The starting design was a 116-residue nanobody set against an ECF-subfamily RNA polymerase sigma-70 factor from Verrucomicrobiota.

Target sequence: MEATHDHGTWKHWLEAHGPKLLLCARQWTRSLADAEDVVQEAFVRYWRHQRHLPGDPQALLITSIRRAALDHARRHARRTAREEKADGGLEEREYTFEPQPGEDADRRHEIEAALQRLPAGQREVLVLKIWNELTFEQIGETLEIPPNTAASRYRYALAALRKELKPACHG

Starting nanobody: EVQLVESGGGQVETGGSLRLSCQASGSDISTYIMAWFRQRPGKEREFVATIFPTGRFTTYGSSVKGRFTISRDNAKSTVYLQMNSLKPEDTAVYYCYASGVLGPSWGQGTQVTVSS

Residues are numbered sequentially along each chain, not by an antibody scheme. Every structure and outcome here was computed, and none was confirmed by experiment.

The nanobody lay across a mostly helical surface. In its CDR2 loop, F52 and P53 rested on the target's L22 and E36, T54 hydrogen-bonded to E36, R56 formed a salt bridge with D37, and F57 leaned on Q40. I33 of CDR1 covered the target's G18, P19 and L22. In CDR3, S99 hydrogen-bonded to the backbone of target E15, while V101 met P19 and W131. The binder's framework also reached E15, through F47 and T50.

The first swap, T31→N in CDR1, was predicted to be detrimental to binding relative to the start. Threonine had only grazed the target's L32, whereas asparagine packed against target T96 and hydrogen-bonded to it. The binder's F37 and F52 gained packing too, so the contacts did not explain the decline. The swap was dropped.

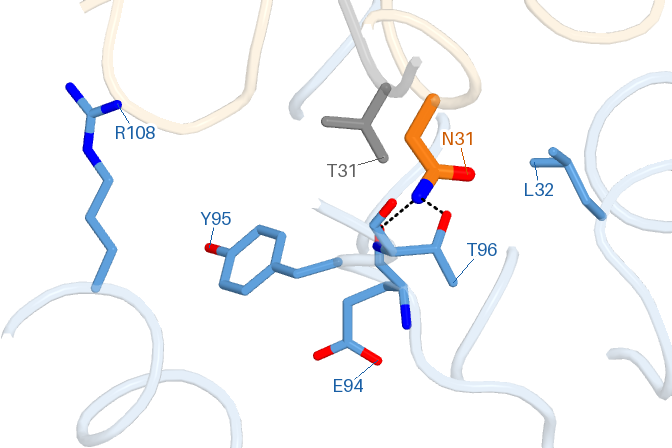
T31→N near target L32, T96 and R108, with the old side chain gray, the new one orange and target residues blue. Here and below, any dashes link polar atoms that lie close in one sampled model; some don't hold up in repeat predictions, and the text doesn't count them.

The predicted consequence of F52→L was greatly weakened binding. The phenylalanine had lain against the target's L14, L22 and E36, and with leucine the nanobody could not be placed reliably. Leucine is also hydrophobic, which suggested that this spot needed the size or flat face of a ring.

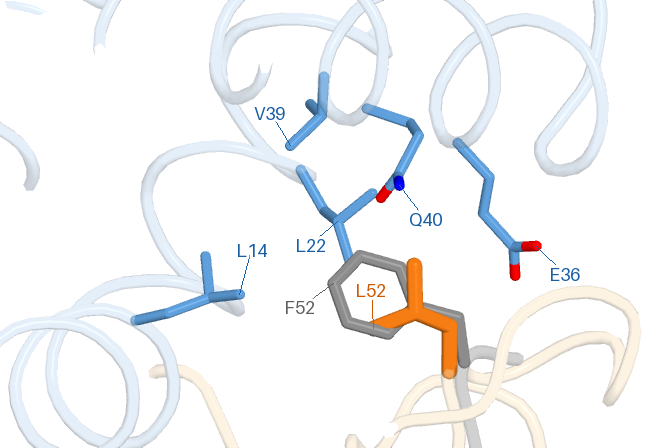
F52→L among target L14, L22, E36 and V39.

For T31→R + P53→N + L102→I, binding was expected to fall steeply. The binder's P53 had nestled against target L22, L32 and E36, while T31 and L102 merely brushed L32 and R108, respectively. No convincing complex formed. A polar amide beside two leucines was a plausible culprit, but the three swaps could not be separated.

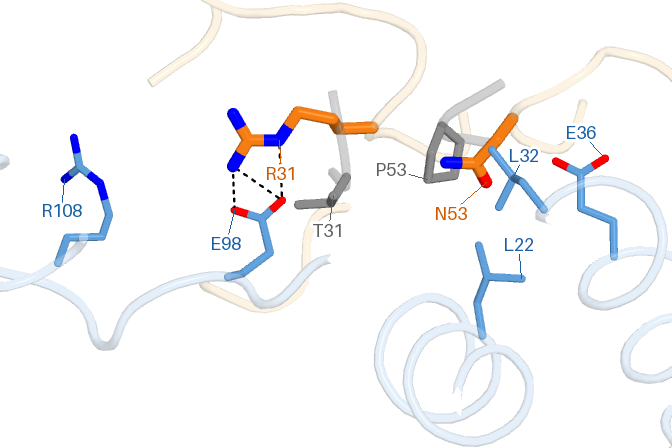
P53→N and T31→R with target L22, L32, E36 and E98.

P53→Y probably impaired binding severely, according to the prediction. Proline's contacts with the target's L22, L32 and E36 gave way to an uncertain placement. Proline is compact and restricts the backbone, so tyrosine may have crowded the site or loosened the CDR2 turn.

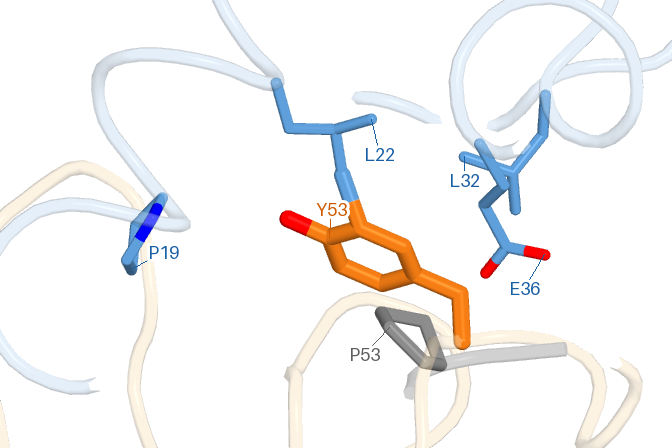
P53→Y beside target P19, L22, L32 and E36.

In the modelled complex, L102→Y was an affinity-enhancing change. Where the CDR3 leucine had hardly reached the target's R108, tyrosine packed against it, perhaps because an aromatic ring pairs well with arginine's flat, charged end. Nearby, the binder's Y97 picked up target E15, and its V101 let go of W131. This became the best design so far, and Y102 was carried forward.

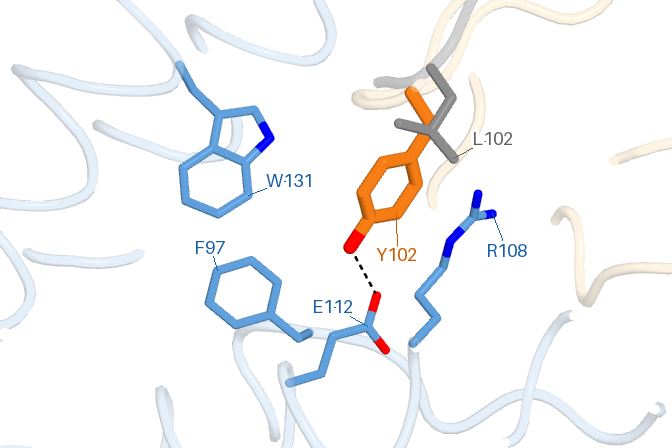
L102→Y with target R108, E112 and W131.

Against that new best, F57→N in CDR2 was predicted to be harmful to binding. Asparagine kept the packing on target Q40 and added hydrogen bonds to E36 and D37. The nanobody shifted, however: its framework contacts rearranged, its F52 left target L14, and its R56 lost a hydrogen bond to the backbone of A33. The new polar contacts apparently did not make up for the missing ring and the altered fit.

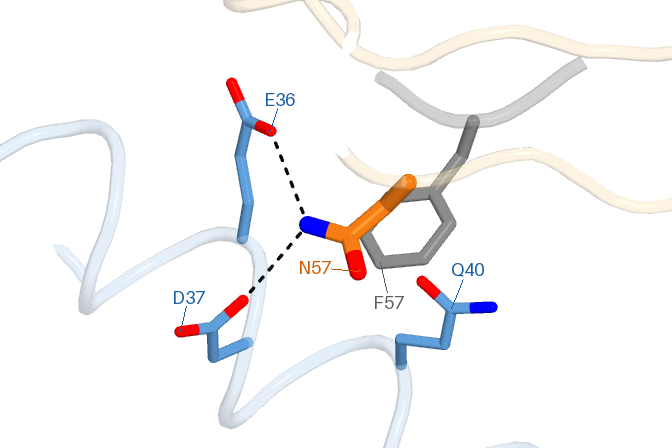
F57→N next to target E36, D37 and Q40.

The computed consequence of S99→Y was much weaker binding. The small CDR3 serine had hydrogen-bonded to the backbone of target E15, and tyrosine left no dependable pose. Reaching a helix backbone takes a close approach, which may have left no room for a ring.

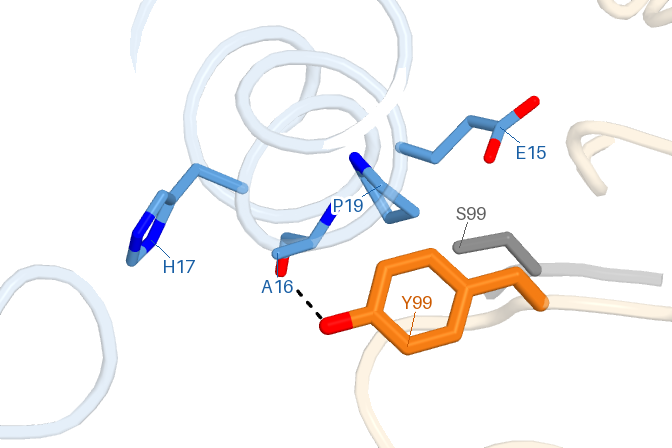
S99→Y near target E15, A16 and P19.

With F52→K, binding was expected to drop sharply. In the best design so far, the ring rested on the target's L14 and E36, but the lysine version found no clear position. An acidic neighbor might seem to invite a positive charge, yet the ring's packing appeared to matter more.

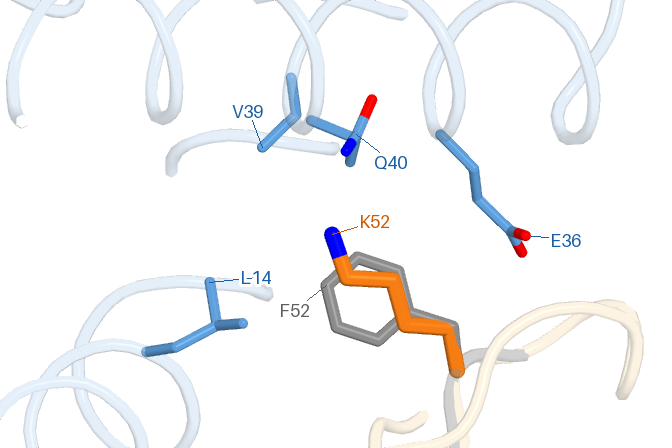
F52→K laid onto the earlier design's pose, with target L14, E36, V39 and Q40.

I33→S + T54→S + P104→K was predicted to impair binding badly. The binder's I33 had covered target G18, P19 and L22, its T54 had touched L32 and A33 and hydrogen-bonded to E36, and its P104 had no consistent partner. The variant could not be placed with confidence. Both serines removed nonpolar surface, and losing proline may have changed CDR3's shape, so the blame stayed unassigned.

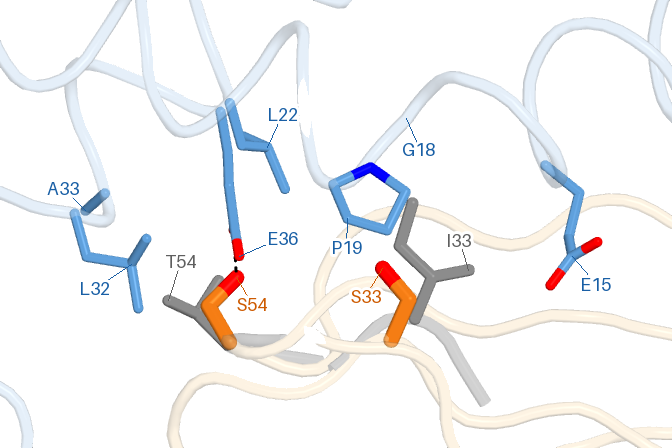
T54→S and I33→S with target G18, P19, L22, L32, A33 and E36.

As modelled, S99→F was a strongly affinity-reducing change. Phenylalanine had no hydroxyl to offer the backbone of target E15, and no trustworthy complex emerged. Since tyrosine had fared similarly despite its hydroxyl, bulk looked like the shared problem.

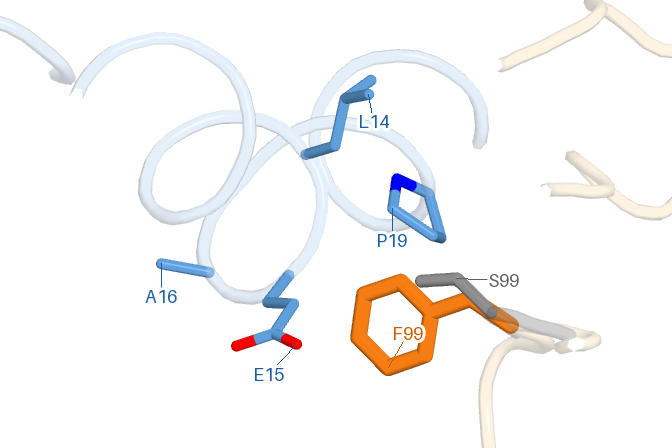
S99→F beside target L14, E15, A16 and P19.

T31→N, now made alongside Y102, was predicted to be roughly neutral for binding relative to the best design so far. Threonine and asparagine both just skimmed the target's L32 and E98, and the swap was not kept. It had done worse in the starting design, a hint that its effect depended on the rest of the binder.

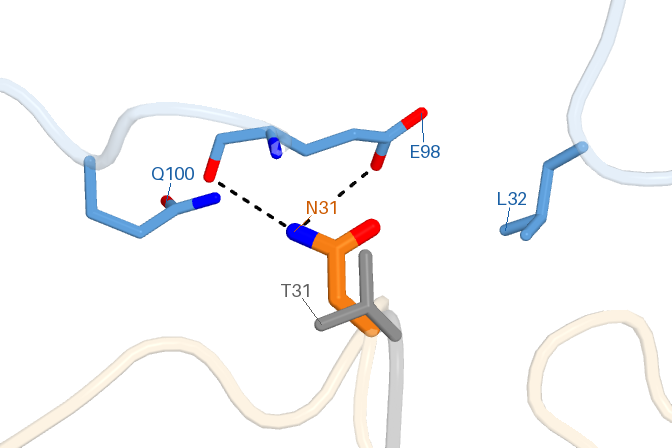
T31→N near target L32, E98 and Q100.

The predicted result of R56→Q + S99→K + Y102→H was far weaker binding. These swaps removed the charge that paired with target D37, the serine that bonded to E15's backbone and the tyrosine that lay on R108. No reliable pose remained to show which loss mattered most.

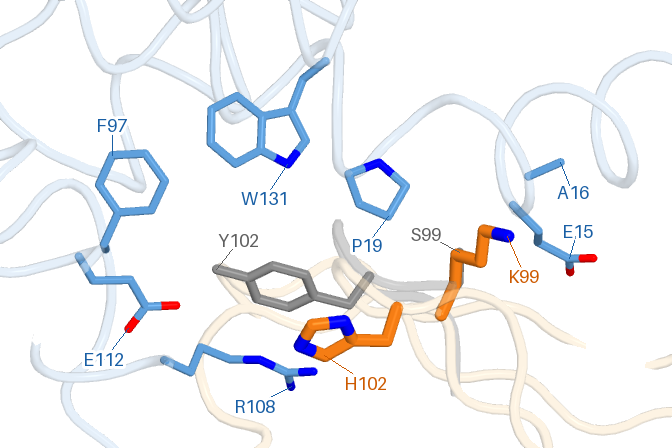
S99→K and Y102→H laid onto the earlier design's pose, with target E15, P19, R108 and E112.

For D28→N + T50→H + S99→I, binding was expected to fall a long way. The binder's D28, in CDR1, had made a backbone hydrogen bond to target Q100 and sat near the like-charged E98, so neutralizing it could have eased a repulsion. But the binder's T50 had lightly touched target E15, its S99 had bonded to the same residue, and both grew larger. Crowding there might explain why no clear complex formed, though no swap was isolated.

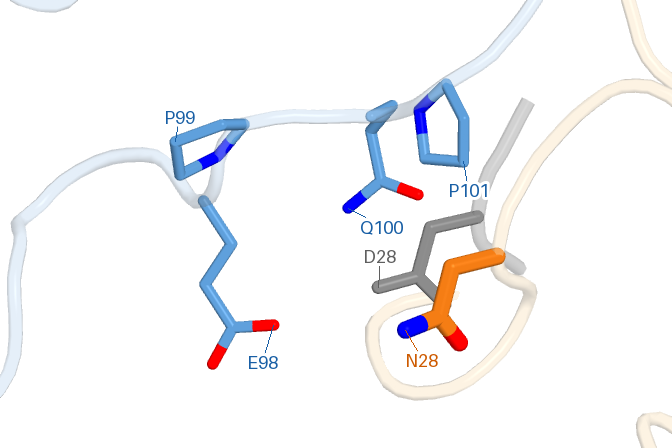
D28→N with target E98, P99, Q100 and P101.

F52→Y probably made little difference to predicted binding. Tyrosine stayed against the target's E36, though it no longer packed on L14. Set beside the leucine and lysine designs, this pointed to the aromatic ring as the important feature. Phenylalanine was retained.

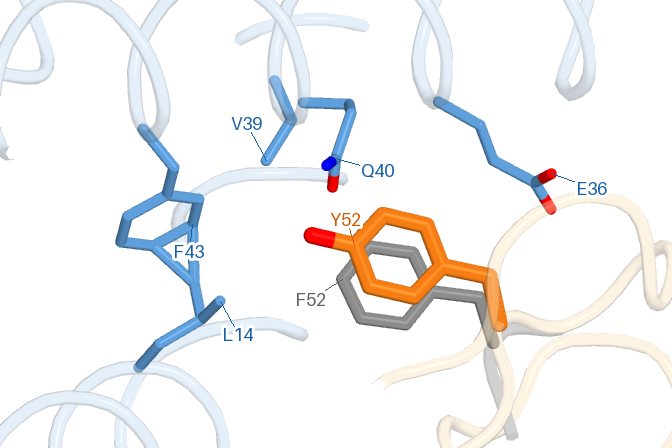
F52→Y among target L14, E36, V39, Q40 and F43.

S99→Y + V101→A + Y102→A was computed to reduce affinity heavily. The alanines cut back CDR3 side chains that had rested on the target's P19, L23 and R108, and the nanobody had no settled position. S99→Y had already been very damaging alone, so this design said little about the alanines.

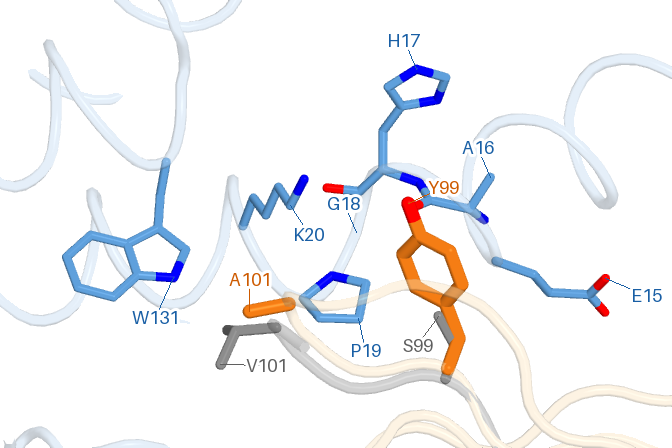
S99→Y and V101→A laid onto the earlier design's pose, with target E15, P19, K20 and W131.

Compared with the best design so far, I33→L was predicted to be highly detrimental to binding. Isoleucine had fitted over the target's G18, P19 and L22, while leucine gave no credible pose. The two have the same atoms but branch at different points, so exact shape seemed to count against this stretch of helix.

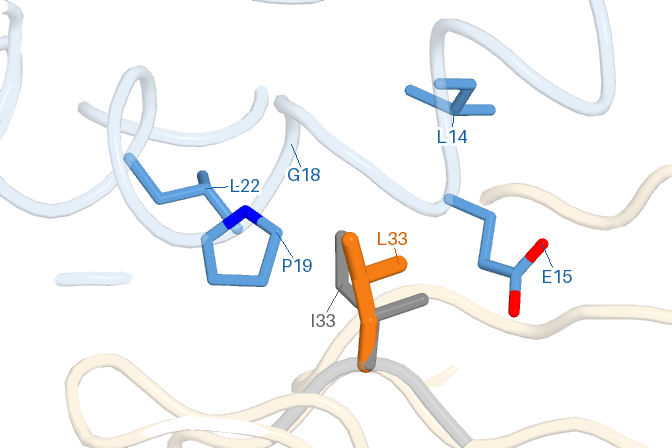
I33→L facing target G18, P19 and L22.

The modelled consequence of Y102→R was drastically weakened binding. Tyrosine had lain against the target's R108, and with arginine the placement became unreliable. Leucine had been workable here and tyrosine better, so repulsion between two positive charges was a reasonable inference.

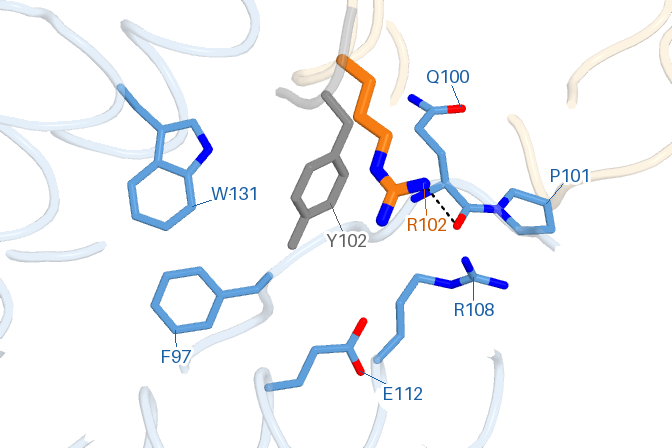
Y102→R near target R108, E112 and W131.

For T31→N + T54→A + G100→N, binding was expected to rise. The binder's N31 now packed on target E98 and hydrogen-bonded to it, where threonine had made only glancing contact. A54 gave up threonine's side-chain hydrogen bond to target E36 and its packing on L32 and E36, but kept the A33 contact and the backbone bond to E36. N100, like the glycine before it, scarcely met target P19.

The nanobody also shifted, and the backbones of its G55 and R56 gained hydrogen bonds to target E36. In exchange, its I33 lost L22, its P53 lost E36, and its R56 lost the bond to A33. The smaller alanine may have let CDR2 settle around the glutamate, but that swap was never tried alone, and T31→N by itself had not helped. All three were kept.

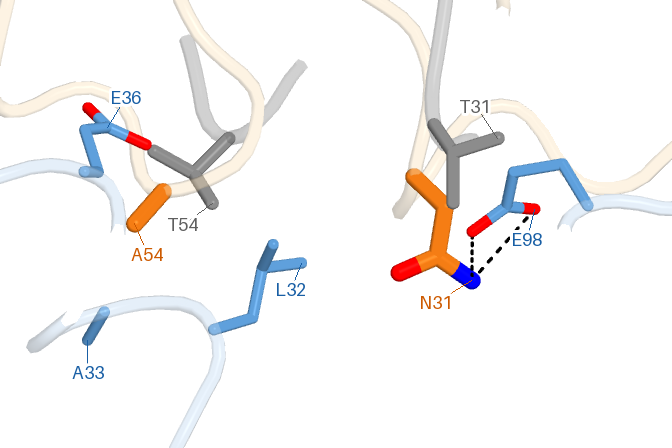
T54→A and T31→N with target L32, A33, E36 and E98.

That design, T31→N + T54→A + G100→N + L102→Y relative to the start, was the best overall. It had a confidently modelled interface and was predicted to bind far better than the starting nanobody.

Final sequence: EVQLVESGGGQVETGGSLRLSCQASGSDISNYIMAWFRQRPGKEREFVATIFPAGRFTTYGSSVKGRFTISRDNAKSTVYLQMNSLKPEDTAVYYCYASNVYGPSWGQGTQVTVSS

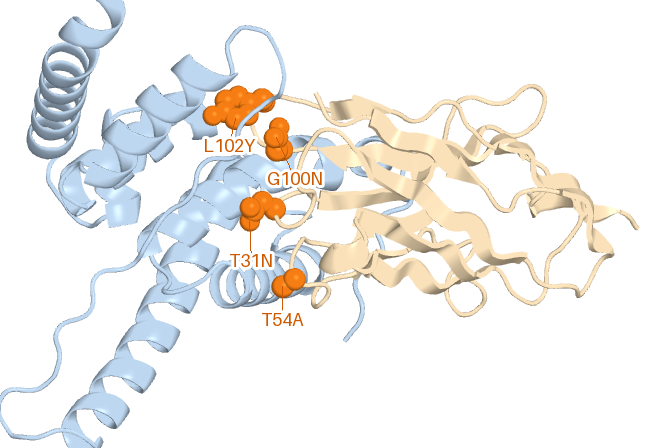
The whole final complex, with the target pale blue, the binder pale orange and the side chains that differ from the start as orange spheres.

Against this target, the predictions favored a binder whose CDR2 backbone hydrogen-bonded to target E36, supported by an aromatic ring at 52, proline at 53 and phenylalanine at 57, with the binder's R56 paired to D37. Along the target's E15 to P19 stretch, they favored isoleucine at binder position 33 and a small, hydrogen-bonding serine at 99. Tyrosine was preferred at 102, where it finally lay on target R108 and hydrogen-bonded to E112. The binder's N31, A54 and N100 were favored as a set.

The predictions argued against bulk at 99, a nonaromatic side chain at 52, tyrosine at 53, a positive charge facing target R108, and even the modest change to leucine at 33. Nor did they reward extra hydrogen bonds at 57 when those came at the cost of the ring.